Student: The target is the CYTH domain-containing protein from Roseitalea porphyridii, and the binder is a 63-residue minibinder.
Target sequence: MAREIERKFLVVSDGWRPGARPVGRLRQGYLTEGSPSLRVRVKDGDKAQLTIKLGQGLTRDEYEYEIPIGDGEHLLAACEGRLVDKTRHLHDAGGDRAWEIDVYHGPLDGLVTAELELTDENEPVPDADWLGKELTGDPRWSNAELATKGAPVRLPPKGKDQP
Starting binder, our first template: MKRSALEVFELAAEILEDYKEENPNGDIIRAFKILFEIFEREFKEDGDEESLEIVREMVEKLR

Here is the predicted structure of the unmutated complex.
């Protein structure tokens, strides 16, 4: 069990792209519709992992367990209608920290979020001109609810063929 | 953070039991059944007979 402390924001412009590095494509299927959440994640078709998150808000308990990729794909297929498909990038946030910037695909086209893992709940978050509204602690913006209910607002159009 | 297979299975089983109390949809039950069958195979391949018995009881309850 590990505590995860994380702040989450909408991303409202493309200014992050020149400084970002791609991590990979993440396809996630949710076995639960909220908290606690239980999901399978397949990264780039290569690795599969289960994740359980307990709690709500800024700080949550997180459990991770690697499974064979074939099992991950099988379990994803059983999560139809409860999927997230996104491409993750990293952008420097200072102090050996990085923003995780996720560009969503499919039903969530147009959504881009930024997450920063913190070591302390009161740690200041660096400012950036591509950050928008803070989403931290709002369950409607959790990936589990995004997967099952879609975004709580209308999303802007996504540019063609962008990762 | 890595966890033992049994710890993760037991957490998943607790989550499912709570969902059954709240009248879960059949699609959710089917996904959990697939998940537990993954753990069943893993415990069988590892020769962990104690864990295997625990998982098999859960899989039977979902039939």
């Amino acid at each position: 069990m590990a505590r995860e402390i994380e702040r989450k924001f909408l991303v409202v412009s493309d200014g992050w792209r020149p400084g970002a590095r791609p991590v990979g494509r993440l396809r996630q299927g949710y076995l639960t519709e909220g908290s606690p959440s239980l999901r399978v994640r397949v990264k780039d078709g290569d690795k599969a992992q289960l994740t359980i998150k307990l709690g709500q808000g800024l700080t949550r308990d997180e459990y991770e367990y690697e499974i064979p990729i074939g099992d991950g794909e099988h379990l994803l297929a059983a999560c139809e209608g409860r999927l997230v498909d996104k491409t993750r990038h990293l952008h420097d946030a200072g102090g050996d920290r990085a923003w995780e910037i996720d560009v969503y695909h499919g039903p969530l086209d147009g959504l881009v979020t930024a997450e920063l893992e913190l070591t302390d709940e009161n740690e200041p978050v660096p400012d950036a001109d591509w950050l928008g509204k803070e989403l931290t602690g709002d369950p409607r913006w959790s990936n589990a609810e995004l997967a099952t209910k879609g975004a709580p607002v209308r999303l802007p159009p996504k540019g063609k063929d962008q990762p | 953070m890595k966890r033992s297979a049994l710890e993760v299975f037991e957490l998943a089983a607790e989550i499912l039991e709570d969902y059954k109390e709240e009248n879960p949809n059949g699609d959710i039950i089917r996904a959990f059944k697939i998940l537990f069958e993954i753990f069943e195979r893993e415990f069988k391949e590892d020769g962990d007979e104690e864990s295997l018995e625990i998982v098999r009881e859960m899989v039977e309850k979902l039939r």
Every structure and every effect discussed here is computed; no binding measurement stands behind any of it.

Student: Say we engineer glutamate in place of Ile34 and alanine in place of Glu42, both on the binder's helix 2. Ile34 packs against the target's His74 and Leu75; Glu42 hydrogen-bonds to the target's Tyr65 and packs on it. Gain, loss, or no real change in binding?

Tutor: A large loss is predicted, so the template stays as it was. The modelled complex is too uncertain to read new contacts from. A likely reason is that glutamate puts a charge where Ile34 was greasy, while alanine cannot make Glu42's side-chain hydrogen bond. The two changes came together, so neither can be blamed alone.

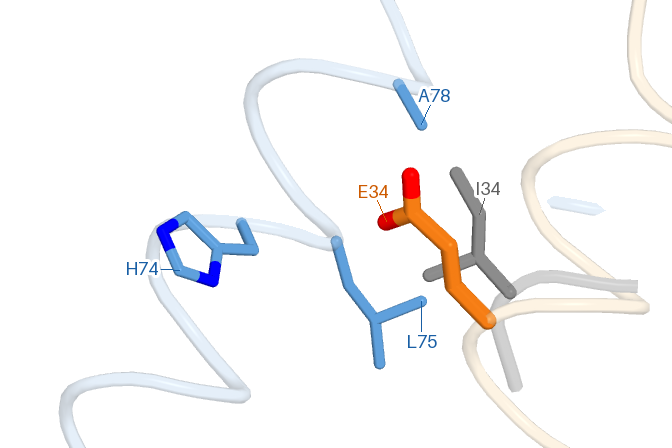
Glutamate (orange) in place of the binder's Ile34 (gray), near the target's His74, Leu75 and Ala78 (blue). Each close-up shows one of several predicted models, with close polar atoms joined by dashes; the text goes by what most predictions agree on, which may be fewer bonds.

Student: Does the variant with arginine in place of Leu11 and methionine in place of Ile15 outperform the template at binding? Both residues sit on helix 1. Leu11 packs on the target's Ile52 and Tyr63, and Ile15 on its Pro36.

Tutor: No, it is predicted to underperform by a wide margin. Again the model gives no trustworthy placement for the new side chains. Arginine's charge probably suits the nonpolar surroundings of Leu11 poorly, though methionine's share in the loss is unknown.

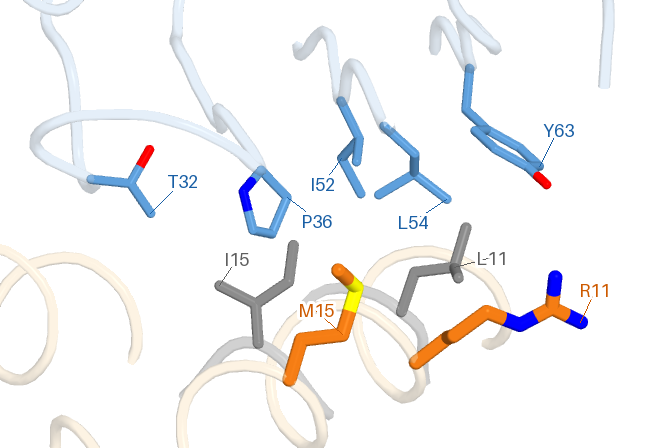
Arginine in place of Leu11 and methionine in place of Ile15, laid onto the earlier pose beside the target's Thr32, Pro36, Ile52, Leu54 and Tyr63.

Student: Following tyrosine in place of Phe32 and leucine in place of Ile34, how does the binder compare with the template? On helix 2, Phe32 touches the target's Leu31, Thr32 and Leu38, and Ile34 touches His74 and Leu75.

Tutor: It is predicted to bind far worse. Leu34 keeps both of the old contacts, but Tyr32 holds none steadily, and the binder's Ile28 loses the target's Glu33. Tyrosine's added polar hydroxyl may fit badly against the leucines, but this pair doesn't isolate it.

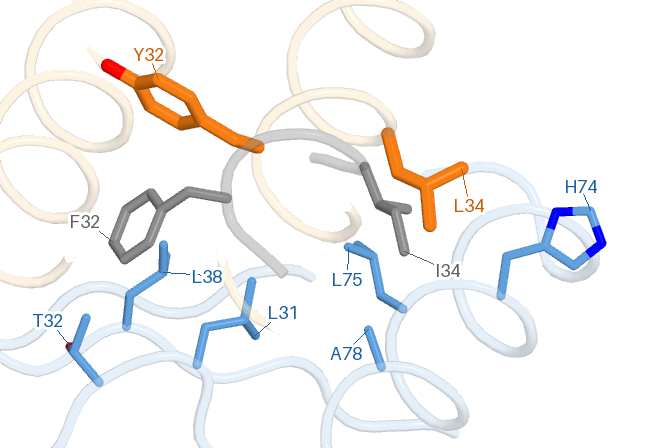
Tyrosine in place of Phe32 and leucine in place of Ile34, with the target's Leu31, Thr32, Leu38, His74, Leu75 and Ala78.

Student: Say we engineer glutamine in place of Met1, in the binder's leading loop, and leucine in place of Glu42. Met1 packs on the target's own Met1 and Ala2; Glu42 still has its hydrogen bond to Tyr65. Gain, loss, or no real change?

Tutor: A loss is predicted, a plain one. Gln1 finds no lasting partner on the target, and Leu42 moves its packing to the target's Pro68. Leucine's side chain cannot hydrogen-bond, so losing the link to Tyr65 is a plausible part of the cost.

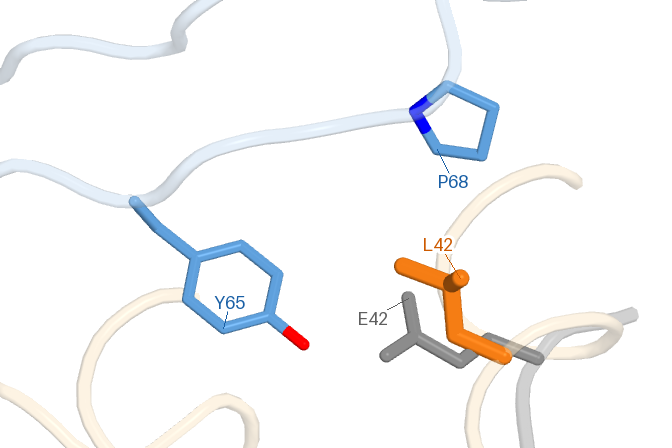
Leucine in place of the binder's Glu42, with the target's Tyr65 and Pro68.

Student: Does alanine in place of Val8 outperform the template? Val8 is on helix 1 and packs on the target's Tyr65.

Tutor: No, it is predicted to underperform badly, and this time a single change is responsible. The complex is no longer modelled with confidence. Alanine is smaller and offers less nonpolar surface to Tyr65, which probably matters here.

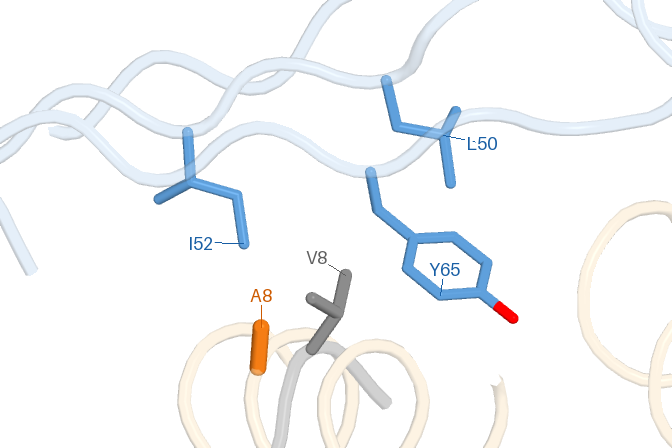
Alanine in place of the binder's Val8, laid onto the earlier pose near the target's Leu50, Ile52 and Tyr65.

Student: Following tyrosine in place of Ile15, how does the binder compare? Ile15 rests on the target's Pro36.

Tutor: Far worse, by prediction, and again from one change. No dependable new contacts can be read. Tyrosine is bulkier and carries a polar hydroxyl, so it may not fit the space that isoleucine fills.

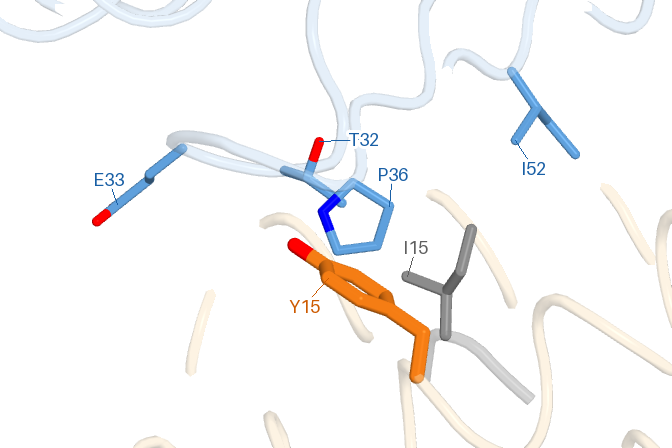
Tyrosine in place of the binder's Ile15, laid onto the earlier pose near the target's Thr32, Glu33, Pro36 and Ile52.

Student: Say we engineer threonine in place of Tyr19, near the end of helix 1, and tyrosine in place of Glu42. Tyr19 packs on the target's Thr32, while Glu42 bonds to Tyr65. Gain, loss, or no real change?

Tutor: A large loss is predicted, with no reliable pose. Threonine lacks the aromatic ring and much of the bulk of Tyr19, and tyrosine lacks glutamate's charge. Either could contribute; the round cannot separate them.

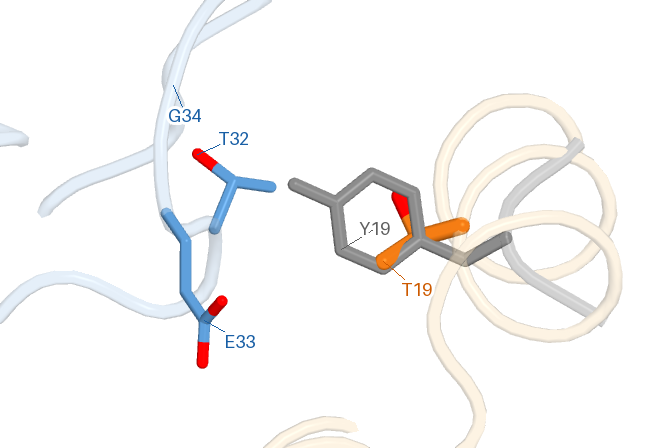
Threonine in place of the binder's Tyr19, laid onto the earlier pose near the target's Thr32, Glu33 and Gly34.

Student: Does isoleucine in place of Ala31 outperform the template? Ala31 is on helix 2 and touches only the target's Leu31.

Tutor: Yes, it is predicted to outperform it, so Ile31 is carried forward into a new template. Ile31 keeps Leu31 and adds the target's Ala78 and Cys79. The larger nonpolar side chain likely covers more greasy surface, which seems to outweigh contacts lost elsewhere: the binder's Met1 with the target's Met1, and Ile28 with Glu33.

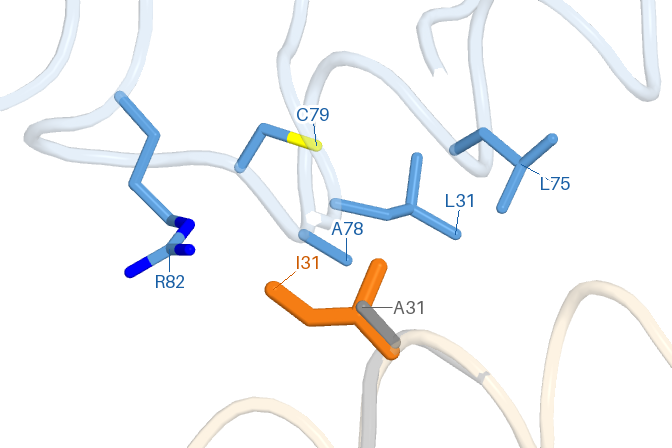
Isoleucine in place of the binder's Ala31, with the target's Leu31, Leu75, Ala78, Cys79 and Arg82.

Student: From this template, following histidine in place of Tyr19 and lysine in place of Ile28, how does the binder compare? Tyr19 now only grazes the target's Glu33, and Ile28 only grazes Leu31 and Arg82.

Tutor: It is predicted to bind far worse. His19 does gain something: it packs on the target's Thr32, and its side chain hydrogen-bonds to the backbone of Glu33. Lys28, however, makes no stable contact, the pose shifts, and Phe32 loses the target's Leu31 and Leu38. Lysine's positive charge near the target's Arg82 may be unfavorable, but the pair leaves that open.

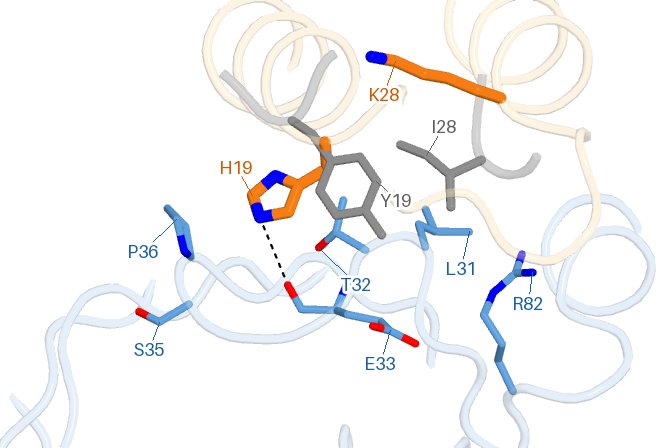
Histidine in place of Tyr19 and lysine in place of Ile28, with the target's Leu31, Thr32, Glu33, Ser35, Pro36 and Arg82.

Student: Say we engineer valine in place of Ile15 and alanine in place of Arg41. Ile15 packs on the target's Pro36; Arg41, on helix 2, forms a salt bridge with the target's Asp71. Gain, loss, or no real change?

Tutor: A large loss is predicted, and the pose cannot be trusted. Alanine has no charge with which to pair with Asp71, a likely cost, while valine is slightly smaller than isoleucine. Their separate effects are unknown.

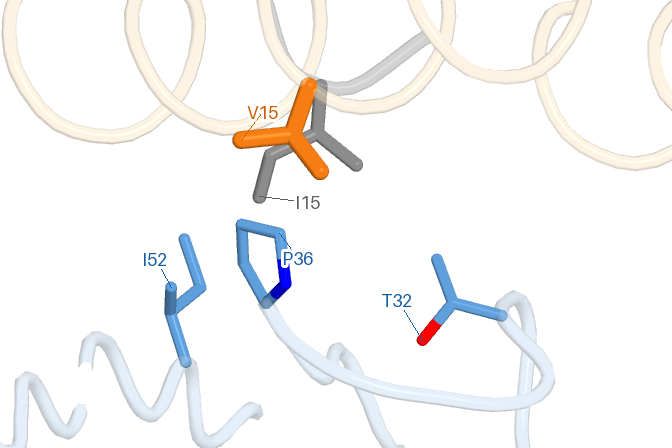
Valine in place of the binder's Ile15, laid onto the earlier pose near the target's Thr32, Pro36 and Ile52.

Student: Does tyrosine in place of Phe32 with leucine in place of Phe39 outperform the template? Phe32 packs on the target's Leu31 and Leu38, and Phe39, further along helix 2, on Leu50 and Tyr65.

Tutor: No, it is predicted to underperform by a wide margin, without a settled pose. One change adds a hydroxyl and the other removes an aromatic ring; both may weaken nonpolar packing, but the blame can't be divided.

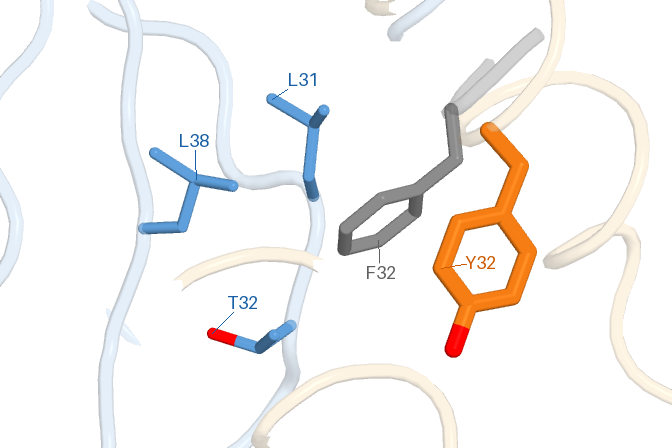
Tyrosine in place of the binder's Phe32, laid onto the earlier pose near the target's Leu31, Thr32 and Leu38.

Student: Following glutamine in place of Met1 alone, how does the binder compare? In this template Met1 has no steady contact with the target.

Tutor: Far worse, according to the prediction, even though Gln1 packs on the target's Met1 and hydrogen-bonds to its backbone. Ala12, Ile15 and Leu16 of the binder gain contacts too. Meanwhile Ile31 loses Cys79, and Phe32 loses Leu31 and Leu38. Those losses may matter, but the contacts alone don't explain so large a drop.

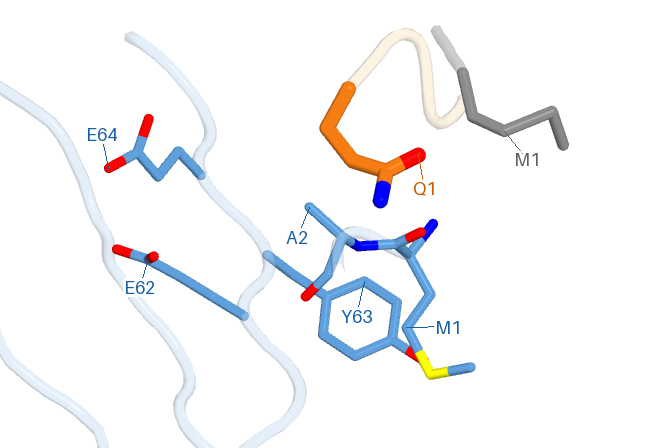
Glutamine in place of the binder's Met1, with the old binder laid onto the new pose and the target's Met1, Ala2, Glu62, Tyr63 and Glu64.

Student: Say we engineer leucine in place of Ile31 and threonine in place of Ile38, both on helix 2. Ile31 touches the target's Leu31, Ala78 and Cys79; Ile38 touches Asp71 and Leu75. Gain, loss, or no real change?

Tutor: A large loss is predicted. Leu31 keeps the target's Leu31 and Ala78 but drops Cys79. Thr38 gives up both old partners and touches Ile67 instead. Threonine is smaller and more polar than isoleucine, a plausible handicap, though the two changes remain entangled.

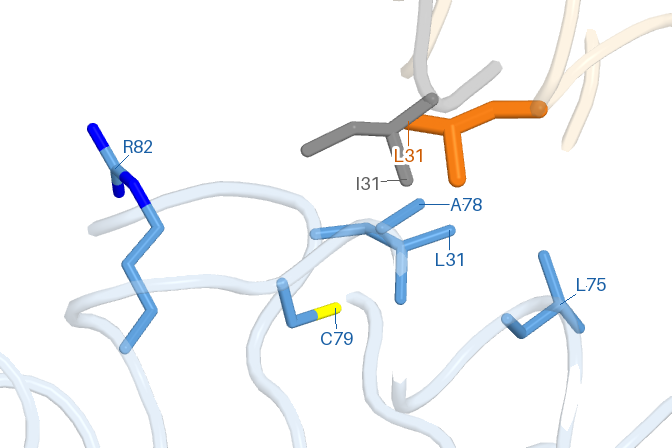
Leucine in place of the binder's Ile31, with the target's Leu31, Leu75, Ala78, Cys79 and Arg82.

Student: Does methionine in place of Ile38 with leucine in place of Phe39 outperform the template? Ile38 packs on the target's Asp71 and Leu75, Phe39 on Leu50 and Tyr65.

Tutor: No, it is predicted to underperform greatly, and no firm contacts emerge. Both new residues are nonpolar, so greasiness alone is apparently not enough. Losing the ring of Phe39 may hurt, but this pair can't show it.

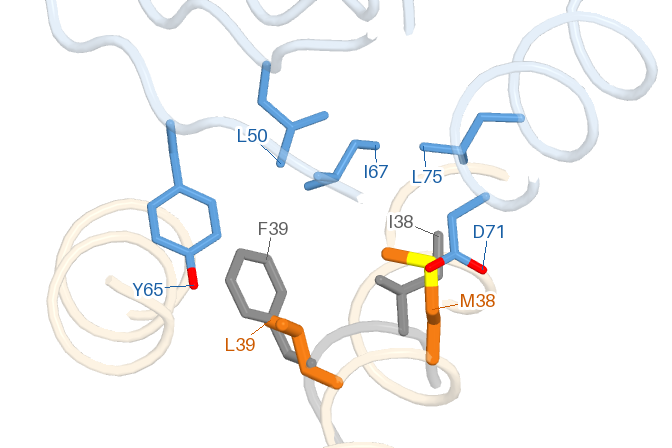
Methionine in place of Ile38 and leucine in place of Phe39, laid onto the earlier pose near the target's Leu50, Tyr65, Ile67, Asp71 and Leu75.

Student: Following valine in place of Phe39 by itself, how does the binder compare?

Tutor: It is predicted to bind far worse, here from one change. The model cannot place Val39 reliably against Leu50 and Tyr65. Valine is much smaller and has no aromatic ring, so the site probably needs phenylalanine's bulk.

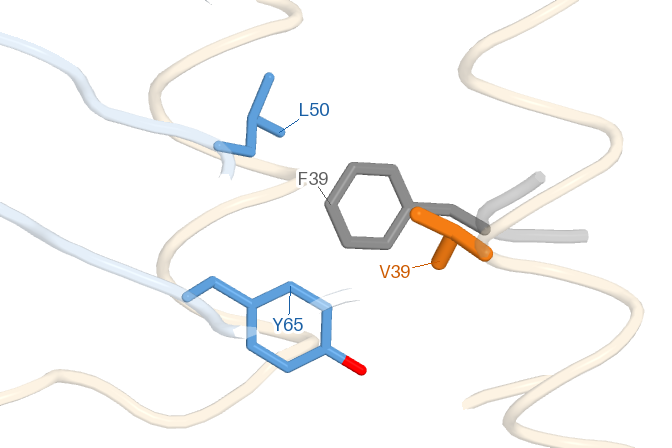
Valine in place of the binder's Phe39, with the target's Leu50 and Tyr65.

Student: Say we engineer methionine in place of Val8 and glutamine in place of Asp27. Val8 packs on the target's Tyr65; Asp27, on helix 2, has no steady partner. Gain, loss, or no real change?

Tutor: A gain is predicted, and both changes enter the new template. Met8 reaches the target's Leu50, Ile52, Tyr63 and Tyr65. The side chain of Gln27 hydrogen-bonds to the backbone of Ala78 and Glu80 and packs on Arg82, while Ile15 adds Ile52. Methionine's longer nonpolar side chain likely helps, but the gain belongs to the pair.

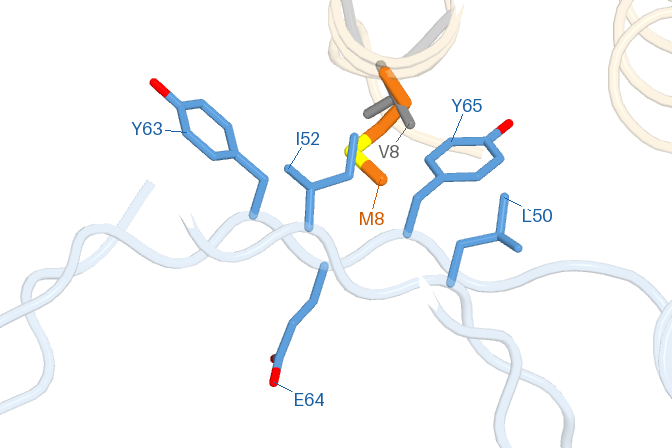
Methionine in place of the binder's Val8, with the target's Leu50, Ile52, Tyr63, Glu64 and Tyr65.

Student: Does isoleucine in place of Arg3 with valine in place of Ile28 outperform this template? Arg3, in the leading loop, has no steady contact, and Ile28 packs on the target's Arg82.

Tutor: Yes, it is predicted to outperform it, and both changes are kept. Ile3 packs on the target's Tyr63 and makes a backbone-to-backbone hydrogen bond with Glu64. Met1 now packs on Ala2 and makes backbone hydrogen bonds with Glu62 and Glu64. Val28 merely brushes Leu31 and Arg82. Nonpolar Ile3 probably suits Tyr63, though the pair isn't separated.

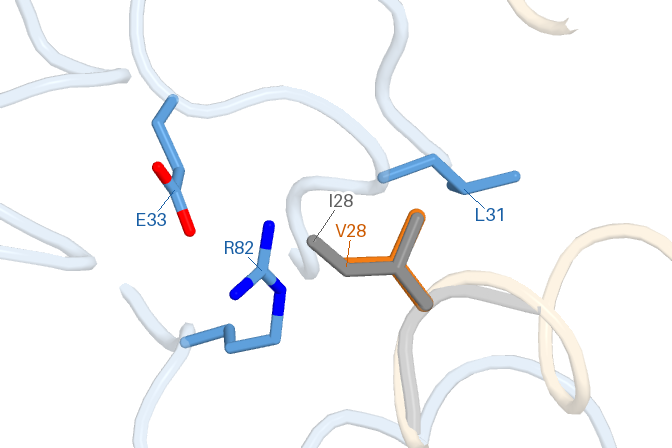
Valine in place of the binder's Ile28, with the target's Leu31, Glu33 and Arg82.

Student: Which design is the overall best?

Tutor: This last template, carrying Ile3, Met8, Gln27, Val28 and Ile31. It is predicted to bind far better than the starting binder, and its modelled interface is confident.
Final binder: MKISALEMFELAAEILEDYKEENPNGQVIRIFKILFEIFEREFKEDGDEESLEIVREMVEKLR

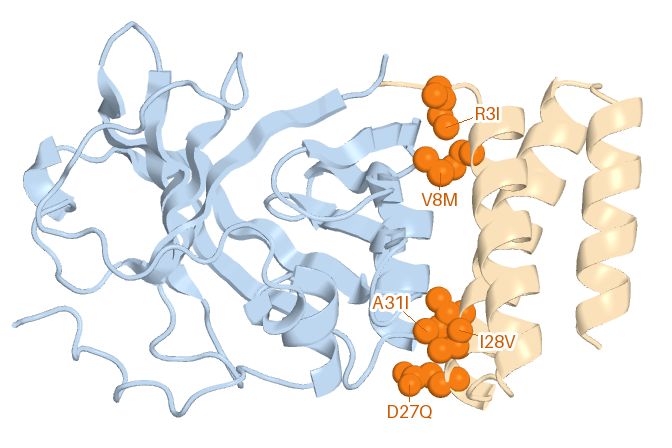
The whole final complex, with the target in pale blue, the binder in pale orange and the side chains that differ from the start as orange spheres.

Student: So what does this target want from a binder?

Tutor: The predictions favor a broad nonpolar face with a few polar anchors. On helix 1, position 8 needs reach: alanine fails, and methionine is in a winning pair. Leu11 and Ile15 meet the target's Ile52, and every replacement tried at either comes with a large loss; at 15, tyrosine fails on its own.

On helix 2, Ile31 covers the target's Leu31, Ala78 and Cys79, clearly better than alanine. Phe39 should stay a large aromatic, since valine alone fails and leucine fails in pairs. Keeping Phe32, Ile34 and Ile38 is also favored, with less certainty, because their replacements were only tested in company.

For polar anchors, keep Arg41 opposite the target's Asp71 and Glu42 beside its Tyr65, again on evidence from paired changes. Gln27 looks useful for reaching the backbone of Ala78 and Glu80. In the leading loop, keep Met1, whose replacement by glutamine fails alone, and prefer Ile3 beside Tyr63.

Avoid charge within the greasy patches, avoid trimming the large side chains, and don't judge a change by its new contacts alone: glutamine at position 1 gained several and is still predicted to bind far worse.